# Substitutions in an antibody Fv against a Microcystis BrnT toxin

The surface this Fv covers on its target, a BrnT family toxin from Microcystis, is largely helical, with neighboring loops and strand residues at its edges. Acidic side chains lie across it, interspersed with hydrophobic ones.

Target sequence: MKFDSFEWDESKRCSNIEKHNVDFEEILDLFDTSLYEIPDNRRGYGEKRTIAFGELEKQVYCLVYTLRGKSCRLISARRANERKRKAYYSFLKGR

Starting Fv: VH: EVQLVQSGAEVKKPGESLKISCRGSGYDFAKSYIGWVRQMPGKGLEWMGIIFPGVSNTRYSPSFQGQVTISADKSINTAYLQWSSLKASDTAMYYCARLDHGNRRSRAYIEYWGQGTLVTVSS VL: DIQMTQSPSSLSASVGDRVTITCRASQSVRSKLNWYQQKPGKTPKLLIYAASTLQSGVPSRFSGSGSGTDFTLTISSLQPEDFATYYCQQVLSYDNISFGQGTKVEIK

The predicted pose of the binder on its target:
């Protein structure tokens, strides 16, 4: 079990739906699967963030989250573009 | 208390337009999906589609894509289902419903339903 | 589109009987399956969500089980008020929601 609960900023949830056509509520099952995770080393973050790639229903998603105790706080989520899809599947093949 | 109140029954002729409504109260209307469900006389429940009123994001069942328009006006807490040209086969009960998700684990379900709007389309 | 097939389409049973209704999905819906009860002239009522979680206020004689493609609703001891039509619903994604065709339960 990776997390006890999920949380997010509701205004970020709304903007994510508008920008990416993905609702945080609909992709939480990704965390019940095997994920490819890497640190998010972009500047400007006060907290450590993780970029995660995973697949639901043949769709690869890219999401960003941080840990708040035993809670997962979602920051962004979207469908992976073709370049990131290919990178994800290449990673799976090399395992 | 959460309530969904639908507009009244409609009797229409084929070819006419129609817009029926569903007003939500007792919760933050803009932050929860409203779905539409058709039930033809003596038949089962059919999912038509949903809207997220906060940004007017809509998702249609493939069977209903292009057949109806789902919309919302969050300023008056109201969702709509709309036909540009009714057919006799549109005769049915139409329910609006609020999509819920318990403890935020993508465990969606419907607890709150509107009372239904009966639409009758006959020559 | 995910097809949901319920069995049986209808059944007759006596008060006190154990009733089992099945729902089969054309592809895995994981555990994202709900059960509803609808009485004639009434709106549907949620019984079970997430395959096996009993909704608050629903009698404990109702239970759900299954995952993936095969799901079961069980009424352990049928009561007179359980005469209704029962629907399964998959909610795998918000783009892909569908109901089963329904199972009518009649009192013998």
């Amino acid at each position: 079990m990776k997390f006890d609960s999920f949380e997010w900023d509701e205004s970020k949830r709304c903007s994510n739906i508008e920008k990416h056509n993905v609702d945080f509520e609909e992709i939480l099952d990704l965390f019940d699967t095997s994920l490819y995770e890497i640190p998010d080393n972009r500047r400007g973050y006060g907290e450590k963030r993780t970029i995660a790639f995973g697949e639901l229903e043949k769709q690869v998603y890219c999401l960003v989250y941080t840990l708040r105790g035993k809670s997962c706080r979602l920051i962004s989520a979207r469908r992976a573009n073709e370049r990131k899809r290919k990178a994800y599947y290449s990673f799976l093949k090399g395992r | 208390e959460v309530q969904l109140v639908q507009s009244g029954a409609e009797v229409k002729k084929p070819g006419e337009s129609l817009k029926i409504s569903c007003r939500g109260s007792g919760y933050d209307f803009a932050k929860s999906y409203i779905g539409w469900v058709r039930q033809m006389p003596g038949k089962g429940l059919e999912w038509m589609g949903i809207i997220f009123p906060g940004v007017s994001n809509t998702r249609y069942s493939p069977s209903f894509q292009g057949q109806v328009t789902i919309s919302a006006d969050k300023s008056i807490n109201t969702a709509y289902l709309q036909w540009s040209s009714l057919k006799a086969s549109d005769t049915a009960m139409y329910y609006c419903a609020r999509l819920d998700h318990g403890n935020r684990r993508s465990r969606a379900y419907i607890e709150y339903w509107g009372q239904g709007t009966l639409v009758t389309v006959s020559s | 589109d995910i097809q949901m097939t319920q069995s049986p389409s209808s059944l007759s049973a006596s008060v006190g009987d154990r009733v089992t209704i099945t729902c089969r999905a054309s592809q895995s819906v994981r555990s994202k399956l709900n059960w509803y009860q609808q009485k004639p002239g009434k709106t549907p009522k949620l019984l079970i969500y997430a395959a096996s979680t009993l909704q608050s206020g629903v009698p404990s004689r109702f239970s759900g089980s299954g995952s993936g493609t095969d799901f079961t609703l069980t009424i352990s001891s049928l009561q007179p008020e359980d005469f209704a039509t029962y629907y399964c619903q998959q909610v795998l994604s918000y783009d892909n929601i569908s109901f089963g065709q329904g199972t009518k339960v009649e009192i013998k």

Numbering is sequential along each chain. Binder residues are labeled VH or VL, and all others belong to the target. The structures are models, and each outcome comes from a computed assessment of the interface rather than a measured affinity.

At the start, VH Phe52 and VH Val55 in CDR-H2 lie against the helix carrying Cys14 and Ile17. CDR-H3 reaches Trp8 and Glu25, while the VL loops meet Glu26, Asp29 and Glu57. Each trial is compared with the parent, the best design up to that point.

## 1. VH Asn103Arg

VH Asn103Arg is predicted to be beneficial. This CDR-H3 asparagine has no stable contact, whereas arginine lies against Trp8 and forms a salt bridge with Glu10. Its length and charge plausibly suit an aromatic ring with an acid beside it. VH Ser106 also gains a backbone hydrogen bond to Asp29. The variant becomes the parent.

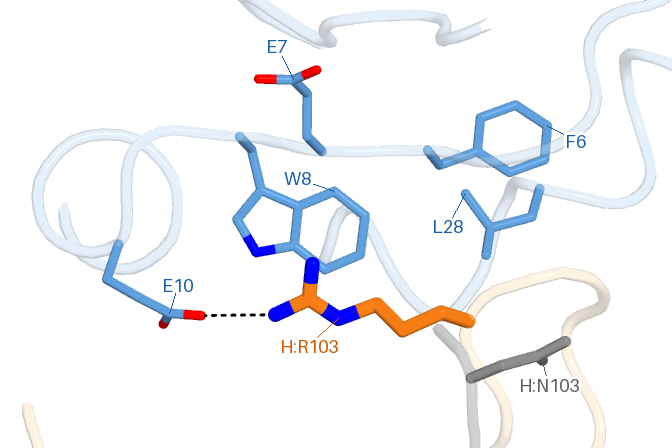
VH Asn103Arg near Trp8 and Glu10, with the old side chain in gray, the new one in orange and target residues in blue. Dashes in these pictures mark polar contacts in a single prediction; a bond that most other predictions lack is treated as absent in the text.

## 2. VH His101Phe

For VH His101Phe, the prediction is deleterious. Both rings rest against Glu25, but elsewhere in CDR-H3, VH Arg103 loses Trp8 and Glu10, and VH Ser106 loses its bond to Asp29. The cost may come from a shift in the loop. The parent stays.

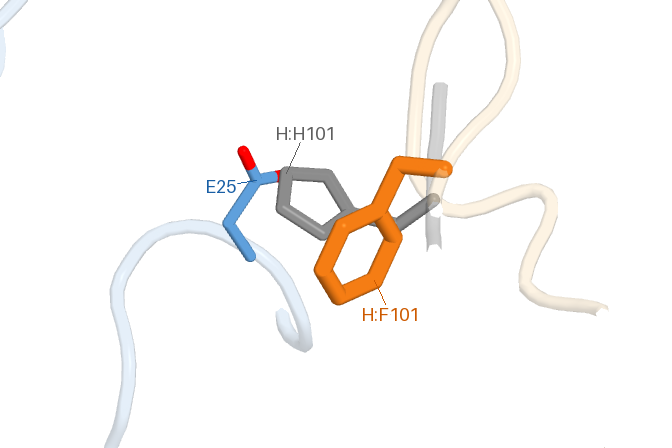
VH His101Phe beside Glu25.

## 3. VH Tyr33Arg/Arg105Pro and VL Arg30Trp

VH Tyr33Arg/Arg105Pro with VL Arg30Trp is predicted to be strongly deleterious. In the parent, VH Tyr33 hydrogen-bonds to Asp23, VH Arg105 pairs with Asp32, and VL Arg30 pairs with Asp29 and Glu57. The variant cannot be placed reliably on the target, so its contacts are unknown. Removing these salt bridges or constraining CDR-H3 with proline could each contribute.

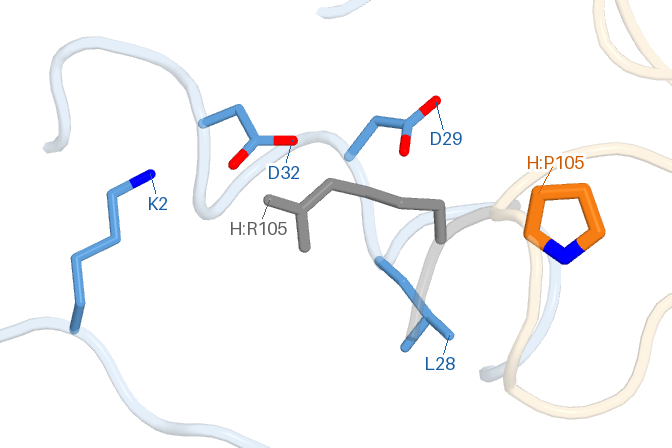
VH Arg105Pro near Leu28, Asp29 and Asp32, with the variant laid onto the parent's pose.

## 4. VH Arg104Met/Ser106Glu

The CDR-H3 pair VH Arg104Met/Ser106Glu also comes out as strongly deleterious in the prediction. Methionine trades a hydrogen bond to the Asp4 backbone for packing against Asp4 and Ser5. Glutamate gives up serine's bonds to Asp29 and the backbone of Glu25, Glu26 and Leu28, and instead lies against Glu25 and Glu26, close to Asp29. Charge repulsion is a likely factor, though neither substitution is tested alone.

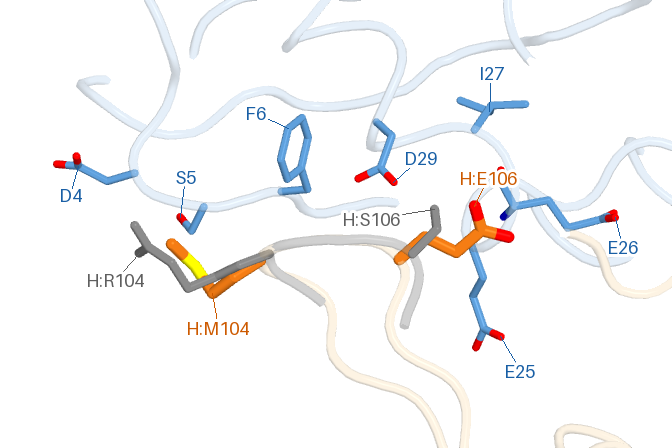
VH Arg104Met/Ser106Glu with Asp4, Ser5, Glu25, Glu26 and Asp29.

## 5. VL Arg30Tyr

VL Arg30Tyr is predicted to be deleterious. The CDR-L1 arginine forms salt bridges with Asp29 and Glu57, while uncharged tyrosine finds no lasting partner. VH Arg105 picks up Met1, but VH Arg103 loses Trp8 and Glu10, so the penalty may extend beyond the substituted site.

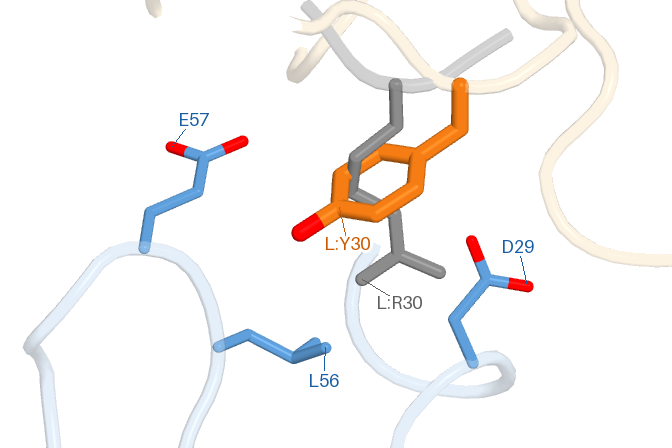
VL Arg30Tyr near Asp29, Leu56 and Glu57.

## 6. VH Arg103Trp

The modelled effect of VH Arg103Trp is deleterious. Tryptophan only grazes Asp4, replacing neither the packing on Trp8 nor the salt bridge to Glu10. VH Ser106 also loses its bonds to Leu28 and Asp29. The bulky, rigid ring seems to fit this part of the loop poorly.

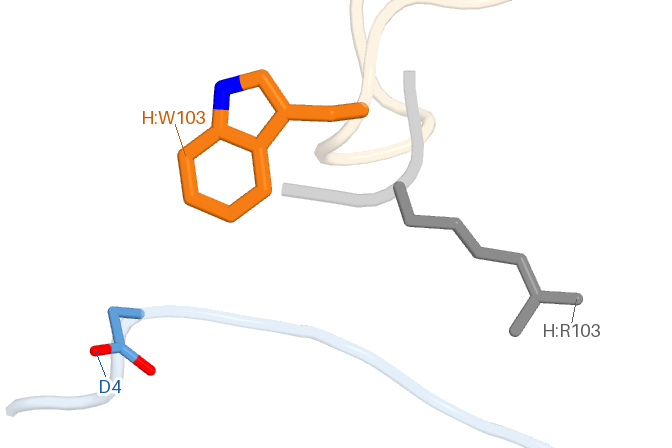
VH Arg103Trp near Asp4, with the parent laid onto the variant's pose.

## 7. VL Arg30Asn

With VL Arg30Asn, the predicted result is deleterious. Asparagine is polar but short and uncharged, and keeps no stable contact with Asp29 or Glu57. VH Arg103 again lets go of Trp8 and Glu10, and VH Ser106 of Asp29. Polarity alone apparently cannot replace arginine in this parent.

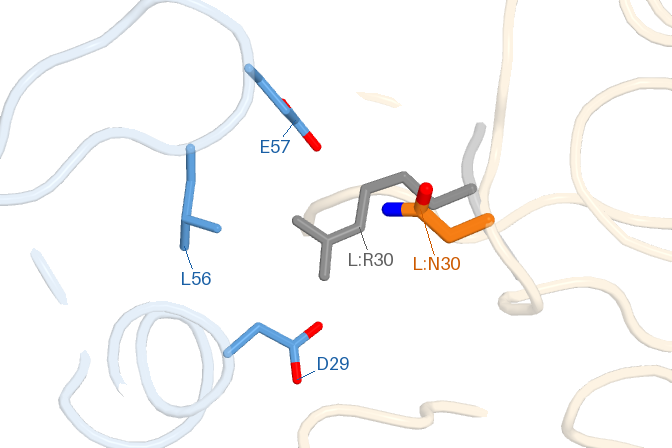
VL Arg30Asn near Asp29, Leu56 and Glu57.

## 8. VH Tyr33Asn/Arg104Tyr/Arg105Lys

VH Tyr33Asn/Arg104Tyr/Arg105Lys is predicted to be strongly deleterious. VH Asn33 keeps the hydrogen bond to Asp23 but lacks the ring's packing. VH Tyr104 loses the Asp4 bond, and VH Lys105, although still positive, leaves Asp32 and only brushes Leu28. VH Arg103 also loses its partners. New packing by VH Ser106 on Leu28 and VL Lys32 on Asp29 apparently falls short, and no single substitution can be blamed.

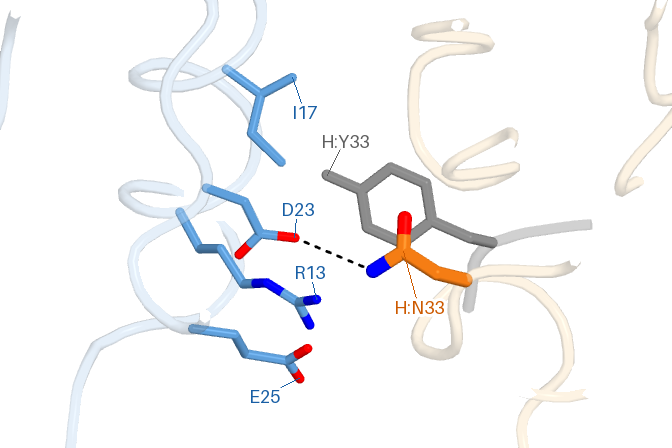
VH Tyr33Asn with Arg13, Ile17, Asp23 and Glu25.

## 9. VH Lys31Tyr/Tyr33Trp

In CDR-H1, VH Lys31Tyr/Tyr33Trp is predicted to be beneficial. Like lysine, VH Tyr31 packs against Glu10 and Cys14 and bonds to Arg13 through its backbone. VH Trp33 preserves the hydrogen bond to Asp23, though not the packing on it. Elsewhere, VH Arg59 gains hydrogen bonds to the side chain and backbone of Asn21, and VH Arg105 reaches Met1.

The broader rings may settle the Fv better against the helix, but their contributions cannot be separated. Both are carried into the new parent.

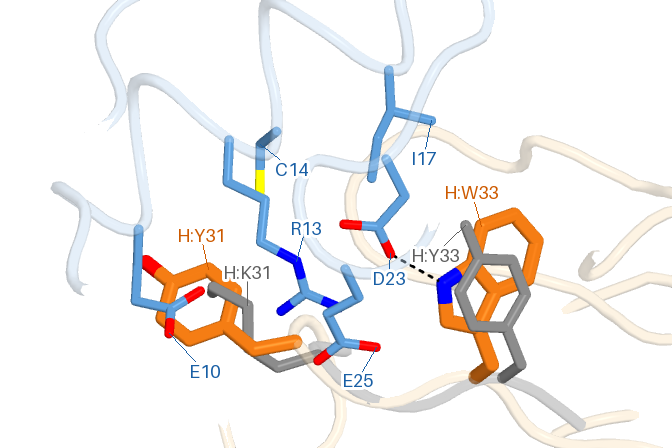
VH Lys31Tyr/Tyr33Trp with Glu10, Arg13, Cys14, Ile17 and Asp23.

## 10. VH Val55Arg and VL Arg30His

Combining VH Val55Arg with VL Arg30His gives a deleterious prediction. Valine sits snugly against Cys14, Ile17 and Glu18, whereas arginine retains only Glu18 and forms no salt bridge. Histidine offers a hydrogen bond to Glu57 in place of the ionic pairs with Asp29 and Glu57. Either loss could matter, and a nearby acid evidently does not guarantee a new arginine a salt bridge.

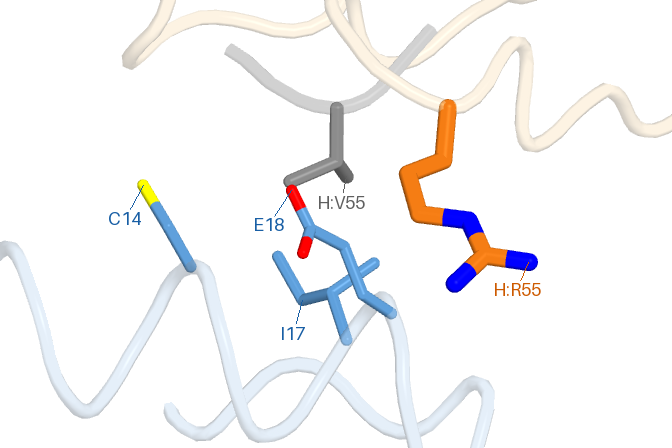
VH Val55Arg beside Cys14, Ile17 and Glu18.

## 11. VH Tyr31Arg/Arg103Val

VH Tyr31Arg/Arg103Val is predicted to be deleterious. VH Arg31 holds on to Glu10 and Arg13 but no longer covers Cys14. VH Val103 loses Trp8, Glu10 and the main-chain hydrogen bond that this parent makes with Phe6. VH Arg105 packing on Asp32 and the VH Ser106 bond to Asp29 also go, so the cost may be spread across both loops.

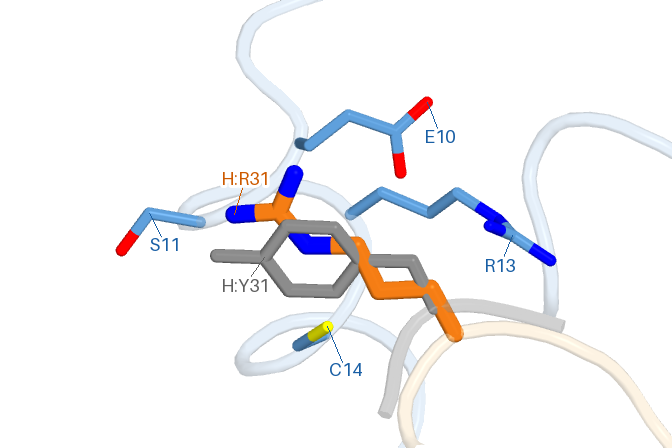
VH Tyr31Arg near Glu10, Arg13 and Cys14.

## 12. VH Glu111Ala

VH Glu111Ala is expected to be neutral. Neither residue engages the target from this position at the base of CDR-H3, and only VH Arg105 packing on Met1 is lost. Removing a negative charge away from the acidic surface seems to offer little, and the parent is retained.

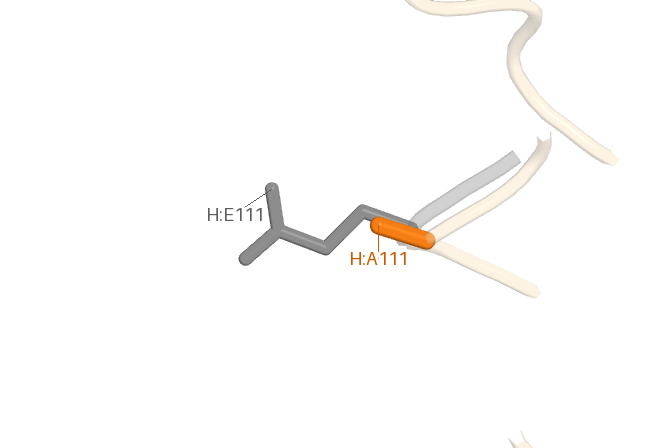
VH Glu111Ala, with no target residue close enough to be drawn.

## 13. VH His101Phe

On the current parent, VH His101Phe is predicted to be deleterious. Phenylalanine still packs on Glu25 but cannot make histidine's hydrogen bond to that residue's backbone. VH Arg105 slips off Phe6 and Asp32, and VH Ser106 loses Asp29. As in trial 2, the lone substitution appears to unsettle its neighbors.

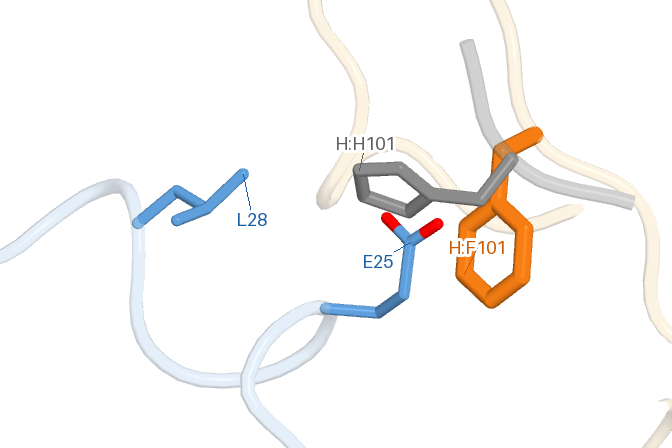
VH His101Phe near Glu25 and Leu28.

## 14. VL Arg30Tyr

Repeated on the current parent, VL Arg30Tyr has a neutral predicted effect. The salt bridges disappear and tyrosine only skims Glu57, while VH Arg105 loses packing on Phe6 and Asp32. However, VH Ser106 gains contact with Glu26, VL Tyr94 reaches Asp23, and VH Arg103 keeps its partners, unlike in trial 5. These differences may offset the losses. The parent keeps its arginine.

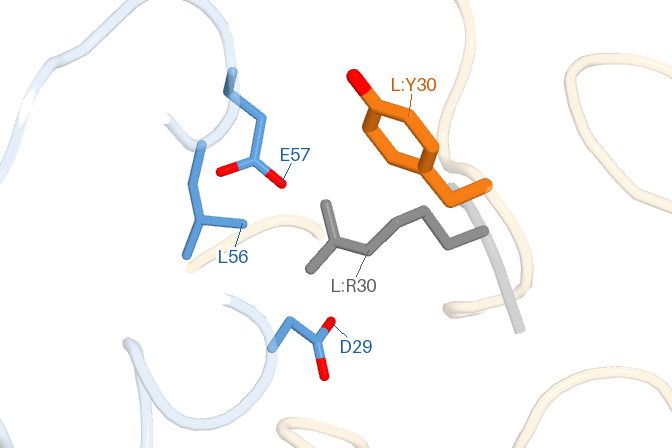
VL Arg30Tyr with Asp29, Leu56 and Glu57.

## 15. VH Ser106Asn

VH Ser106Asn is predicted to be neutral. Serine's hydrogen bond to the Glu25 backbone goes, but the bond to Asp29, made through the binder's main chain, survives. A small, uncharged polar replacement seems tolerable here, though it is not carried forward.

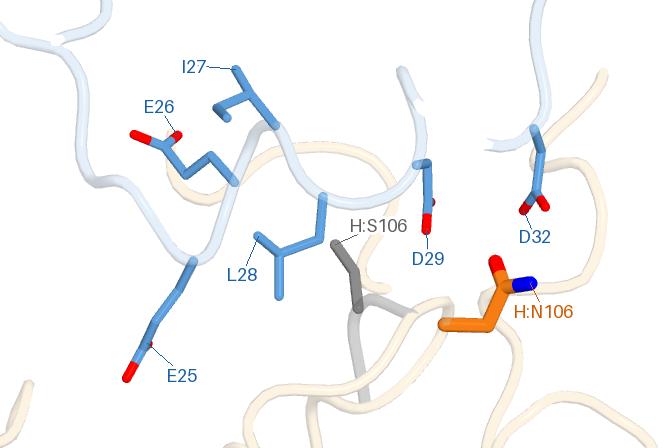
VH Ser106Asn near Glu25, Glu26, Leu28 and Asp29.

## 16. VH Arg103Ser

For VH Arg103Ser, the computed outcome is neutral. Serine just touches Phe6, giving up the main-chain bond to it, the packing on Trp8 and the Glu10 salt bridge. The contacts do not explain this tolerance. The rest of the interface holds, unlike with tryptophan or in the valine-containing pair, so this parent may depend less on the arginine than trial 1 suggests. It remains the parent.

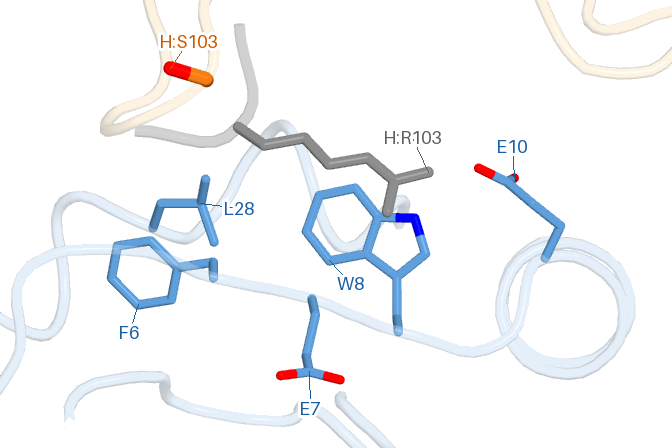
VH Arg103Ser near Phe6, Trp8 and Glu10.

## 17. VH Arg105Tyr

VH Arg105Tyr is likewise predicted to be neutral. Arginine lies against Met1, Phe6, Phe31 and Asp32 and pairs with the aspartate, while tyrosine keeps only the Asp32 packing. VH Arg103 loses its salt bridge, and VH Ser106 gains packing on Glu26. These contacts seem less important than they look, and the parent is unchanged.

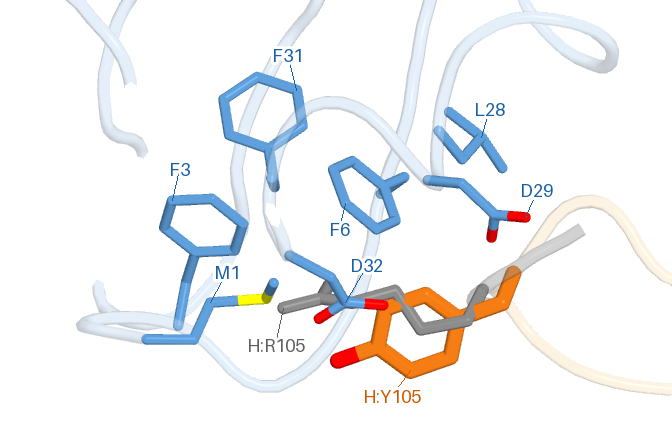
VH Arg105Tyr with Met1, Phe6, Phe31 and Asp32.

## 18. VH His101Phe/Gly102Asp/Ser106Arg

VH His101Phe/Gly102Asp/Ser106Arg is predicted to be beneficial. VH Phe101 gives up the Glu25 backbone bond but packs against Leu28 as well as Glu25. VH Asp102, like glycine, makes no stable contact. In place of serine's bonds, VH Arg106 lies along Phe6 and Leu28, hydrogen-bonds to the Leu28 backbone and forms salt bridges with Asp29 and Asp32. VH Arg105 relinquishes its packing on Met1, Phe6 and Asp32, while VL Tyr94 gains Asp23.

Arginine's long stem and charged tip suit this mixed patch, making it a plausible driver, especially as VH Phe101 alone is predicted to be deleterious. Still, it is never isolated, and all three substitutions are kept.

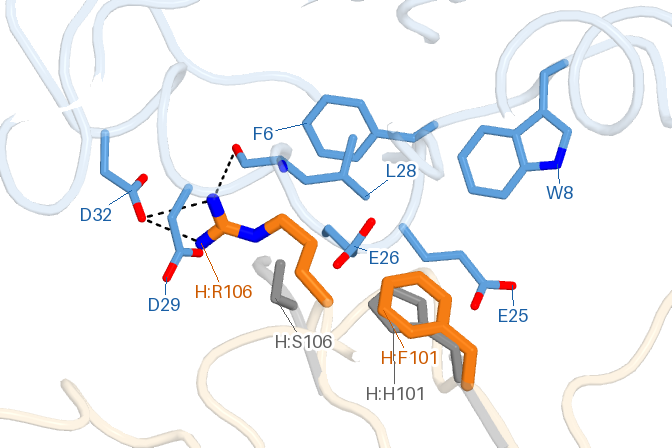
VH His101Phe and Ser106Arg with Phe6, Glu25, Leu28, Asp29 and Asp32.

## The best design and what this target favors

The trial 18 variant is the best overall, with a confidently modelled interface and a large predicted improvement over the start. It carries VH Lys31Tyr/Tyr33Trp/His101Phe/Gly102Asp/Asn103Arg/Ser106Arg, with VL unchanged.

Final Fv: VH: EVQLVQSGAEVKKPGESLKISCRGSGYDFAYSWIGWVRQMPGKGLEWMGIIFPGVSNTRYSPSFQGQVTISADKSINTAYLQWSSLKASDTAMYYCARLDFDRRRRRAYIEYWGQGTLVTVSS VL: DIQMTQSPSSLSASVGDRVTITCRASQSVRSKLNWYQQKPGKTPKLLIYAASTLQSGVPSRFSGSGSGTDFTLTISSLQPEDFATYYCQQVLSYDNISFGQGTKVEIK

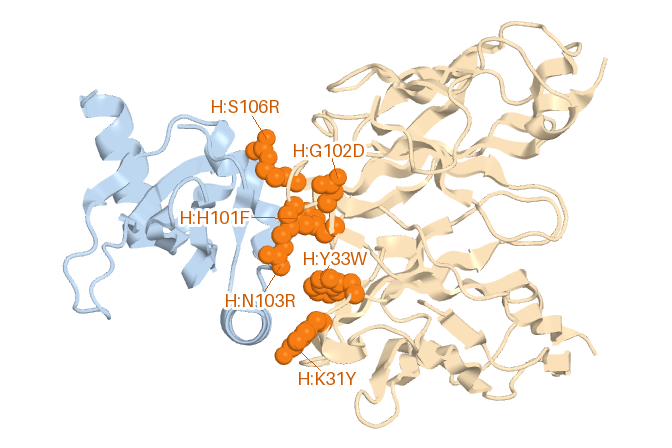
The final complex, with the target in pale blue, the binder in pale orange and side chains that differ from the start as orange spheres.

Along the Cys14 and Ile17 helix, the predictions favor aromatic and compact hydrophobic side chains: VH Tyr31 and Trp33, introduced together, alongside VH Phe52 and Val55. Hydrogen bonds from VH Trp33 to Asp23, and from VH Asn57 and Arg59 to Asn21, border this patch.

Over the acidic surface, they favor long, positive side chains that can also pack. VH Arg106 spans Phe6, Leu28, Asp29 and Asp32, with VH Arg107 also pairing with Asp29. VH Arg103 meets Trp8 and Glu10, and VL Arg30 meets Asp29 and Glu57, although serine and tyrosine, respectively, are tolerated in a later parent. VL Tyr94 covers Asp23, Glu25 and Glu26.

The predictions argue against tryptophan at VH 103, asparagine at VL 30 and phenylalanine at VH 101 without its accompanying substitutions. On evidence from combinations only, they also discourage an acid at VH 106, arginine at VH 55 and replacing several interface arginines at once.